# Substitutions in an antibody Fv directed at a Sphingomonas YdhG-like protein

Target, a YdhG-like domain-containing protein from Sphingomonas: MCGGTLSGDIAARLADARRLVRAAWPGAVERSLKRSEGQTFLYAASATGAAVLRLVVDPPNLILHFAEGVRLSDPLCLLQGEGRRGRYICLGSPRIRDDGDVSALIHAAVAGMEPGG

Starting antibody Fv: VH: QVQLVQSGAEVKKPGSSVKVSCKASGGIIFSIAISWVRQAPGQGLEWMGWIFHLLEKSNYAQKFQGRVIITADESSNTAYMELNSLKSEDTAVYYCAKLLYFFREDGSGVQFGGMYIWGQGTMVTVSS VL: DIVLTQTPLSLPVSLGDQASISCRSSQSLLDSDGNTYLHWYLQKPGQSPKLLIYKASNRASGVPDRFSGSGSGTDFTLKISRVEAEDLGVYFCSQTLNISSFTFGAGTKLELK

Here is the predicted structure of the unmutated complex.
Amino acid sequence: MCGGTLSGDIAARLADARRLVRAAWPGAVERSLKRSEGQTFLYAASATGAAVLRLVVDPPNLILHFAEGVRLSDPLCLLQGEGRRGRYICLGSPRIRDDGDVSALIHAAVAGMEPGG
Amino acid sequence: QVQLVQSGAEVKKPGSSVKVSCKASGGIIFSIAISWVRQAPGQGLEWMGWIFHLLEKSNYAQKFQGRVIITADESSNTAYMELNSLKSEDTAVYYCAKLLYFFREDGSGVQFGGMYIWGQGTMVTVSS
Amino acid sequence: DIVLTQTPLSLPVSLGDQASISCRSSQSLLDSDGNTYLHWYLQKPGQSPKLLIYKASNRASGVPDRFSGSGSGTDFTLKISRVEAEDLGVYFCSQTLNISSFTFGAGTKLELK
């Protein structure tokens, strides 16, 4: 189960996650895709750039998805998934010790962009 | 509220193919696990397969392996089910449905808690 | 494939009756995660199925508390404490324990006497 969900809990957790991404990647351009029930926040180097990572809200799940996650340094083996490119973590998972674990993955994703910027 | 809106009814000849669309509104196809289920007239429910775009993963029922192709297109926010080499016994209502999903705490994958939002169904009639 | 056997296939009732529908699985639906992956649906005439109960005993959002699911391993029961007209239709059990092969029971028609 992705986190101990109480009613209303995911909104506060989403706000915290958005702040964490901004802190770990100050230069990120955030784009929001909001629907009546679910939301996705896309993070890229530019307003028209491909998403490097996404915060996905599909209650009860809050997911951080890395578009090129297969290429990320992940020494704590936190990334999940078996896709050709993408990897994800479930925010609130007991496998995540603290915000530092999440920040480290975001930093790795940003560093992976270095050839173009 | 997430809604799944399917393409309209189709009449097909044996040996041809059909492609049914399932457009999501109120939700984002990237993070929606979509299952396809059919129901022949007067009969029960038969699972065909699922796709989960975020996981880059899909599964097909053994009965339909080789005949069914399930895809999702993020730009149109739409999932598709294509059934090839149609036979008269493929006459049915075809449903798409959003799966409730749970990630395992040990990181070993996903489990599904059933199909909680259903499209309106698409009647496909296969006749000569 | 995991075979689900529902009984009865037809259940005539009067409004206000308690109703009980059984689903038996050919193998245990208990996963190593401690959850049981058995679900219940209602399909009213001319409508798409609607999820009532997931993971054996959890009511889906908006489902009245007169519906309850119970059971473990291979034997499961859906109960309706007081049948209302809107509850009439065909009830299906389903399993998702095997994510490569979902299956459904044959259905139980709940109908007026």

The heavy chain met a site comprising target residues L33–T40, a strand surface including V56, I63, H65 and Y88, and the loop around R84. The prefixes H: and L: denote the binder's heavy and light chains, each numbered sequentially; unprefixed residues belong to the target. All structures and binding outcomes were computed, not measured in the laboratory.

## Trial 1. H:E56V and H:D106N

H:E56, in CDR-H2, lay against G83 and hydrogen-bonded to the backbone of R84, R85 and G86; H:D106, in CDR-H3, grazed R95. The binder carrying H:E56V and H:D106N was predicted to bind far worse than the starting design. No reliable pose emerged. Valine's side chain cannot accept hydrogen bonds, a plausible cause, although either substitution could have contributed.

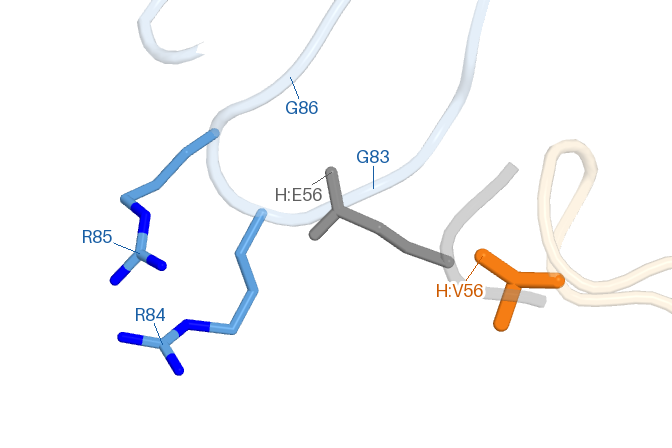
H:E56V beside G83–G86, with the old side chain gray, the new one orange and target residues blue. In every panel, a dashed line is a polar contact in that particular model; the text counts only contacts that most of the models share.

## Trial 2. H:F102Y

H:F102, in CDR-H3, rested against M1. In the computational screen, H:F102Y was predicted to strengthen binding, and it entered the running best. The tyrosine only brushed M1, while H:K98 gained a salt bridge to E37. The local contacts did not explain the benefit.

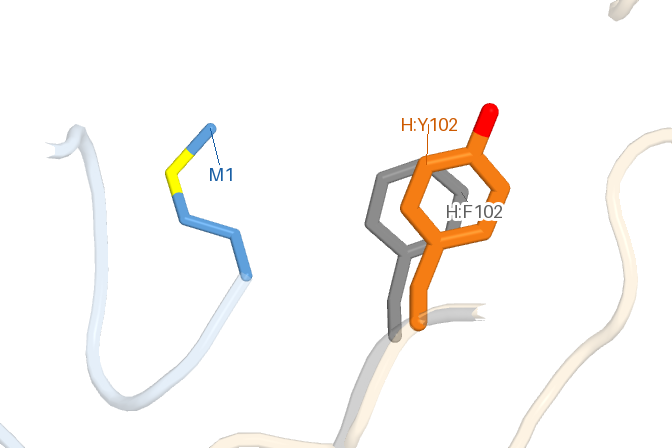
H:F102Y beside M1.

## Trial 3. H:L55W and H:Y101T

H:L55, in CDR-H2, packed against Y88, and H:Y101, in CDR-H3, hydrogen-bonded to D58. When H:L55W and H:Y101T were introduced, predicted binding weakened greatly. Tryptophan still met Y88, but neighboring H:L54 lost H65, and threonine made a backbone hydrogen bond to N61 in place of the D58 bond. The indole's bulk, threonine's short reach, or both may have been responsible.

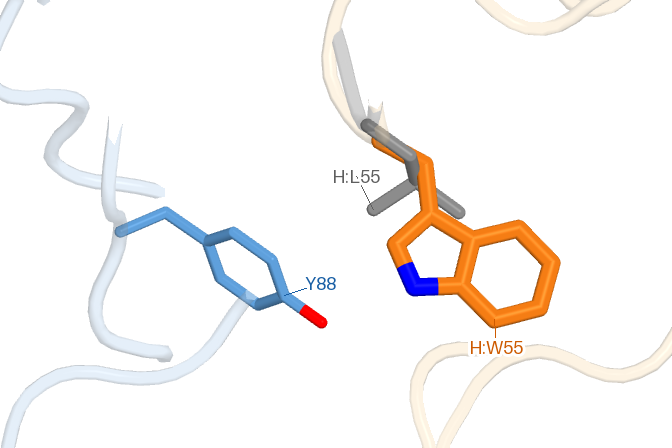
H:L55W beside Y88.

## Trial 4. H:G26D and H:I28F

In CDR-H1, the H:G26 backbone hydrogen-bonded to S36 and E37, while H:I28 contacted L33, R35 and Q39. With H:G26D and H:I28F made, the binder was expected to bind better, and both were carried forward. Phenylalanine added K34 and G38 to isoleucine's contacts. Aspartate gave up the backbone bonds and lay against the like-charged E37. The ring's broader packing was the likelier benefit, though it was not tested alone.

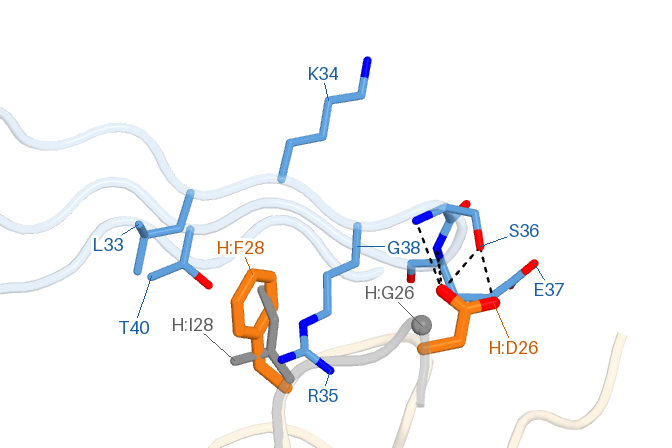
H:I28F and H:G26D beside L33–G38 and T40.

## Trial 5. H:F28I and H:S31D

H:F28 spread across L33, K34, R35, G38 and Q39; H:S31, also in CDR-H1, lightly touched V56 and D58. The substitutions H:F28I and H:S31D brought a predicted decline in binding. The pose shifted, and isoleucine retained only L33 and R35. Aspartate formed a salt bridge with R35 and a hydrogen bond with T40, but these apparently could not offset the lost packing or the shift.

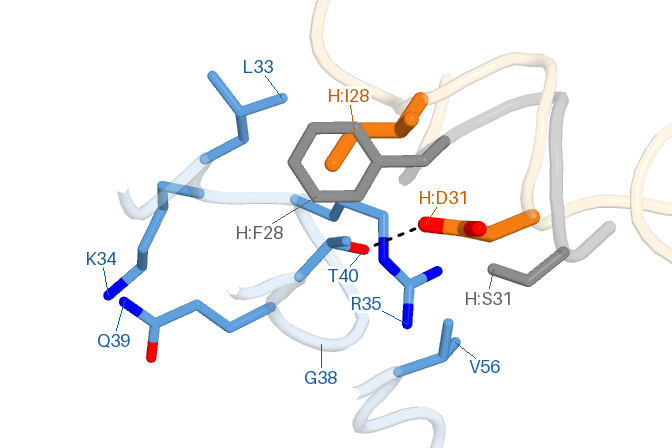
H:F28I and H:S31D beside L33–R35, G38–T40 and V56.

## Trial 6. H:L54M

H:L54, in CDR-H2, nestled against I63, H65 and Y88. After H:L54M, the running best remained the better predicted binder. Methionine reached V56 but lost Y88, and some CDR-H1 contacts disappeared. Both residues are hydrophobic, so branched leucine probably fitted this surface better than the flexible, linear side chain.

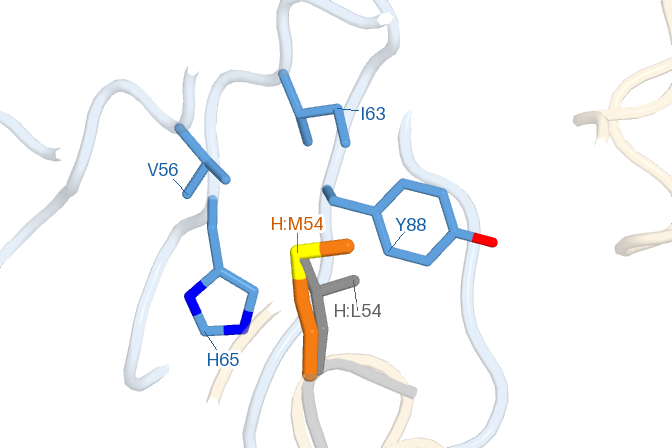
H:L54M beside V56, I63, H65 and Y88.

## Trial 7. H:E56N and H:D106Q

H:E56 held the R84–G86 backbone and touched G83, whereas H:D106 just reached R95. The binder carrying H:E56N and H:D106Q fell far below the running best in predicted binding. Asparagine kept only the G83 contact, and glutamine found no stable partner. Together with trial 1, this suggested that the loop's backbone NH groups favored glutamate's reach and charge, although position 106 changed both times.

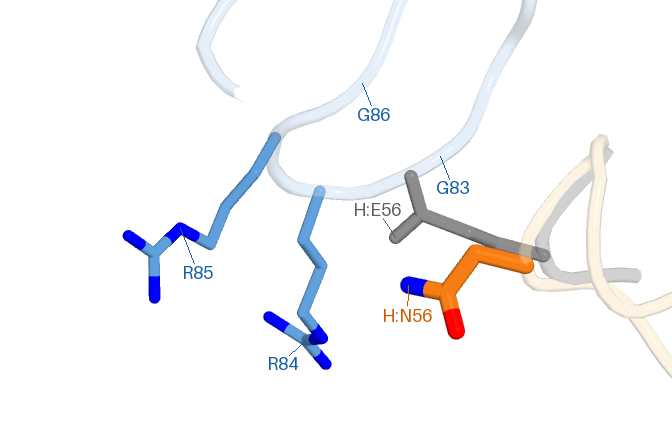
H:E56N beside G83–G86.

## Trial 8. H:D26E and H:F28Y

H:D26 sat against E37, and H:F28 lay along the L33–Q39 segment. The screen predicted that H:D26E with H:F28Y would weaken binding. Glutamate hydrogen-bonded to S36. Tyrosine kept L33 but otherwise switched to T40, L42 and R54, hydrogen-bonding to the last. Its hydroxyl may have drawn the ring away from the R35 loop, though the glutamate's share was unresolved.

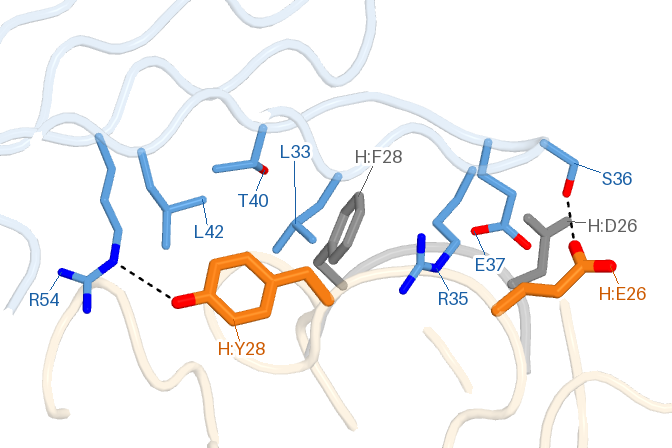
H:F28Y and H:D26E beside L33, R35–E37, T40, L42 and R54.

## Trial 9. H:S31K and H:Y101D

H:S31 skimmed V56 and D58, and H:Y101 hydrogen-bonded to D58. When H:S31K and H:Y101D were introduced, modelled binding became much weaker. Lysine packed against V56 and formed a salt bridge with D58, but the new aspartate also lay near D58. Replacing a hydrogen bond with charge repulsion probably hurt, and the lysine may have carried its own cost.

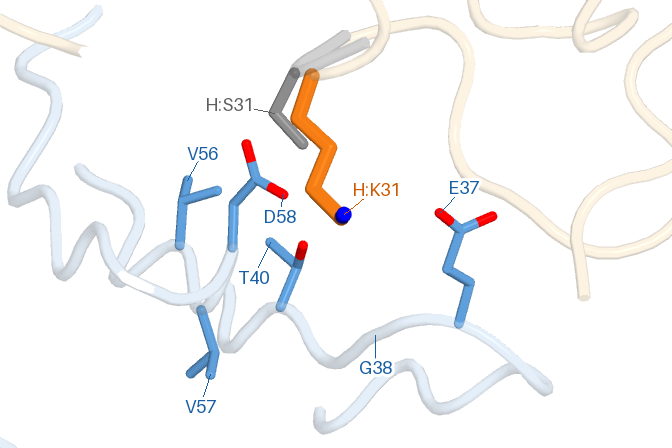
H:S31K beside E37, G38, T40 and V56–D58.

## Trial 10. H:L54Q

H:L54 made side-chain contact with I63, H65 and Y88. With H:L54Q made, the binder was expected to bind far worse. That packing vanished, leaving a backbone hydrogen bond to H65. A polar amide probably suited this largely nonpolar patch poorly, consistent with the smaller penalty for methionine.

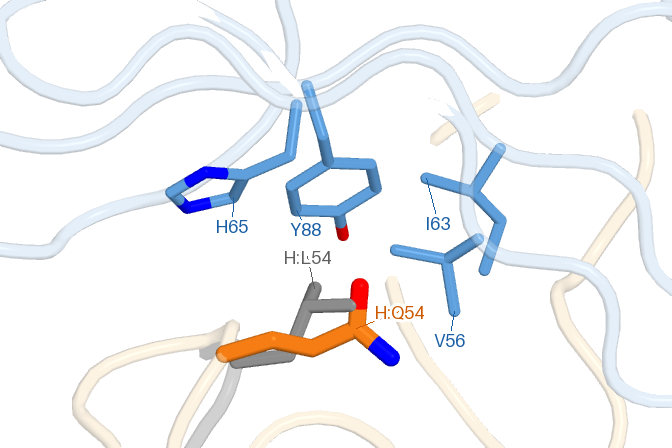
H:L54Q beside V56, I63, H65 and Y88.

## Trial 11. H:Y101D and H:G107I

H:Y101 donated a hydrogen bond to D58, while H:G107, further along CDR-H3, had only marginal contact with Q80 and R95. For H:Y101D with H:G107I, the computed outcome was a decline in binding. Isoleucine made a backbone hydrogen bond to Q80, and aspartate again faced D58. Repulsion was a likely factor shared with trial 9, though neither trial isolated it.

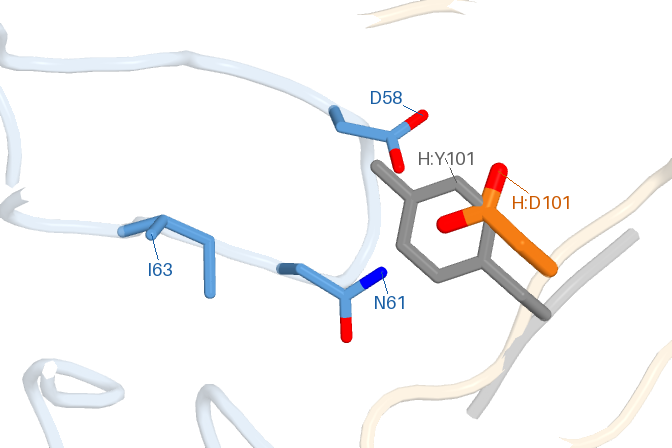
H:Y101D beside D58, N61 and I63.

## Trial 12. H:D106E

H:D106 made only glancing contact with R95. H:D106E left the running best ahead in predicted binding. Glutamate held no lasting target contact; adjacent H:R104 and H:E105 gained hydrogen bonds, while H:L54 lost I63. These changes offered no clear explanation, but the result cautioned against blaming trials 1 and 7 wholly on position 56.

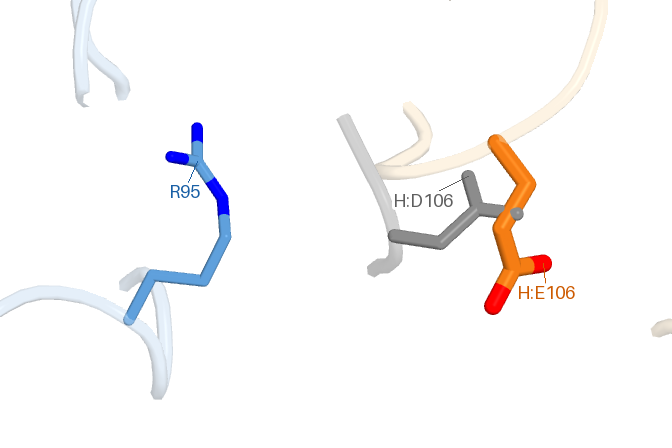
H:D106E beside R95.

## Trial 13. H:D26G and H:L55I

H:D26 pressed against the similarly charged E37, and H:L55 contacted Y88. The binder carrying H:D26G and H:L55I was predicted to outperform the running best, and it took that place. Glycine recovered the backbone hydrogen bonds to S36 and E37, and isoleucine retained Y88. H:L54 also gained V56, and framework H:N77 hydrogen-bonded to R35. Relief of repulsion and restored backbone pairing plausibly helped, but isoleucine's contribution could not be separated.

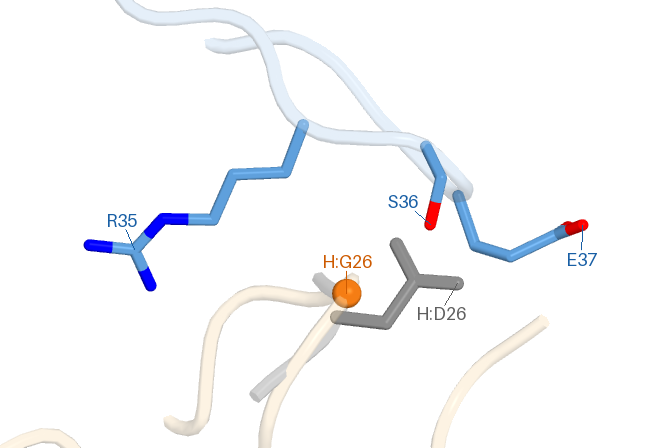
H:D26G beside R35–E37.

## Trial 14. H:G27Q

H:G27, in CDR-H1, made a backbone hydrogen bond to R35. In the screen, H:G27Q was predicted to weaken binding. Glutamine touched E37 and hydrogen-bonded to D58, but the bonds to R35 from both this position and H:N77 were lost. Glycine probably permitted a close backbone approach that the side chain disturbed.

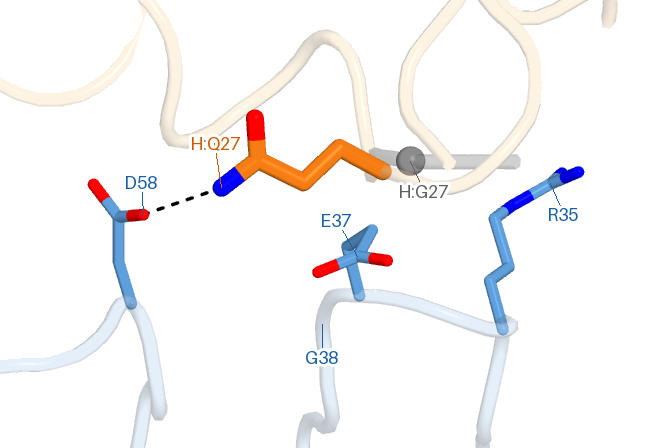
H:G27Q beside R35, E37, G38 and D58.

## The final design and the target's preferences

The best design came from trial 13 and differed from the start by H:I28F, H:L55I and H:F102Y. It was predicted to bind far better than the starting Fv, with a confidently modelled interface.

Final sequence: VH: QVQLVQSGAEVKKPGSSVKVSCKASGGFIFSIAISWVRQAPGQGLEWMGWIFHLIEKSNYAQKFQGRVIITADESSNTAYMELNSLKSEDTAVYYCAKLLYYFREDGSGVQFGGMYIWGQGTMVTVSS VL: DIVLTQTPLSLPVSLGDQASISCRSSQSLLDSDGNTYLHWYLQKPGQSPKLLIYKASNRASGVPDRFSGSGSGTDFTLKISRVEAEDLGVYFCSQTLNISSFTFGAGTKLELK

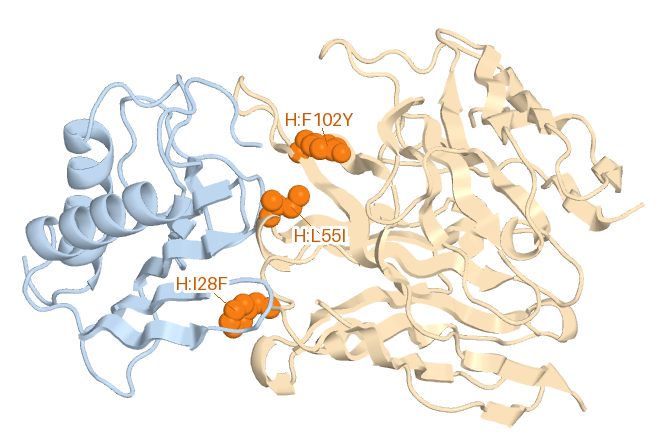
The final complex, with the target pale blue, the binder pale orange and side chains that differ from the start as orange spheres.

Along the target's L33–Q39 segment, the predictions favored glycines at H:26 and H:27 for backbone hydrogen bonding, followed by phenylalanine at H:28 for broad packing. On the strand surface they favored leucine at H:54 against V56, I63, H65 and Y88, with isoleucine at H:55 touching Y88. H:F30 and H:F103 also packed on this surface but were never varied.

The favored polar contacts were H:E56 with the R84–G86 backbone and H:Y101 with D58, although evidence at H:26, H:28, H:55, H:56 and H:101 came only from paired substitutions. Tyrosine at H:102 and aspartate at H:106 were preferred for reasons the contacts left unclear.

The predictions argued against a polar or unbranched residue at H:54, glutamine at H:27 and, less directly, an acidic side chain facing D58. New salt bridges and hydrogen bonds appeared in several designs predicted to bind worse, so adding one was no assurance of improvement when established packing or backbone pairing was lost.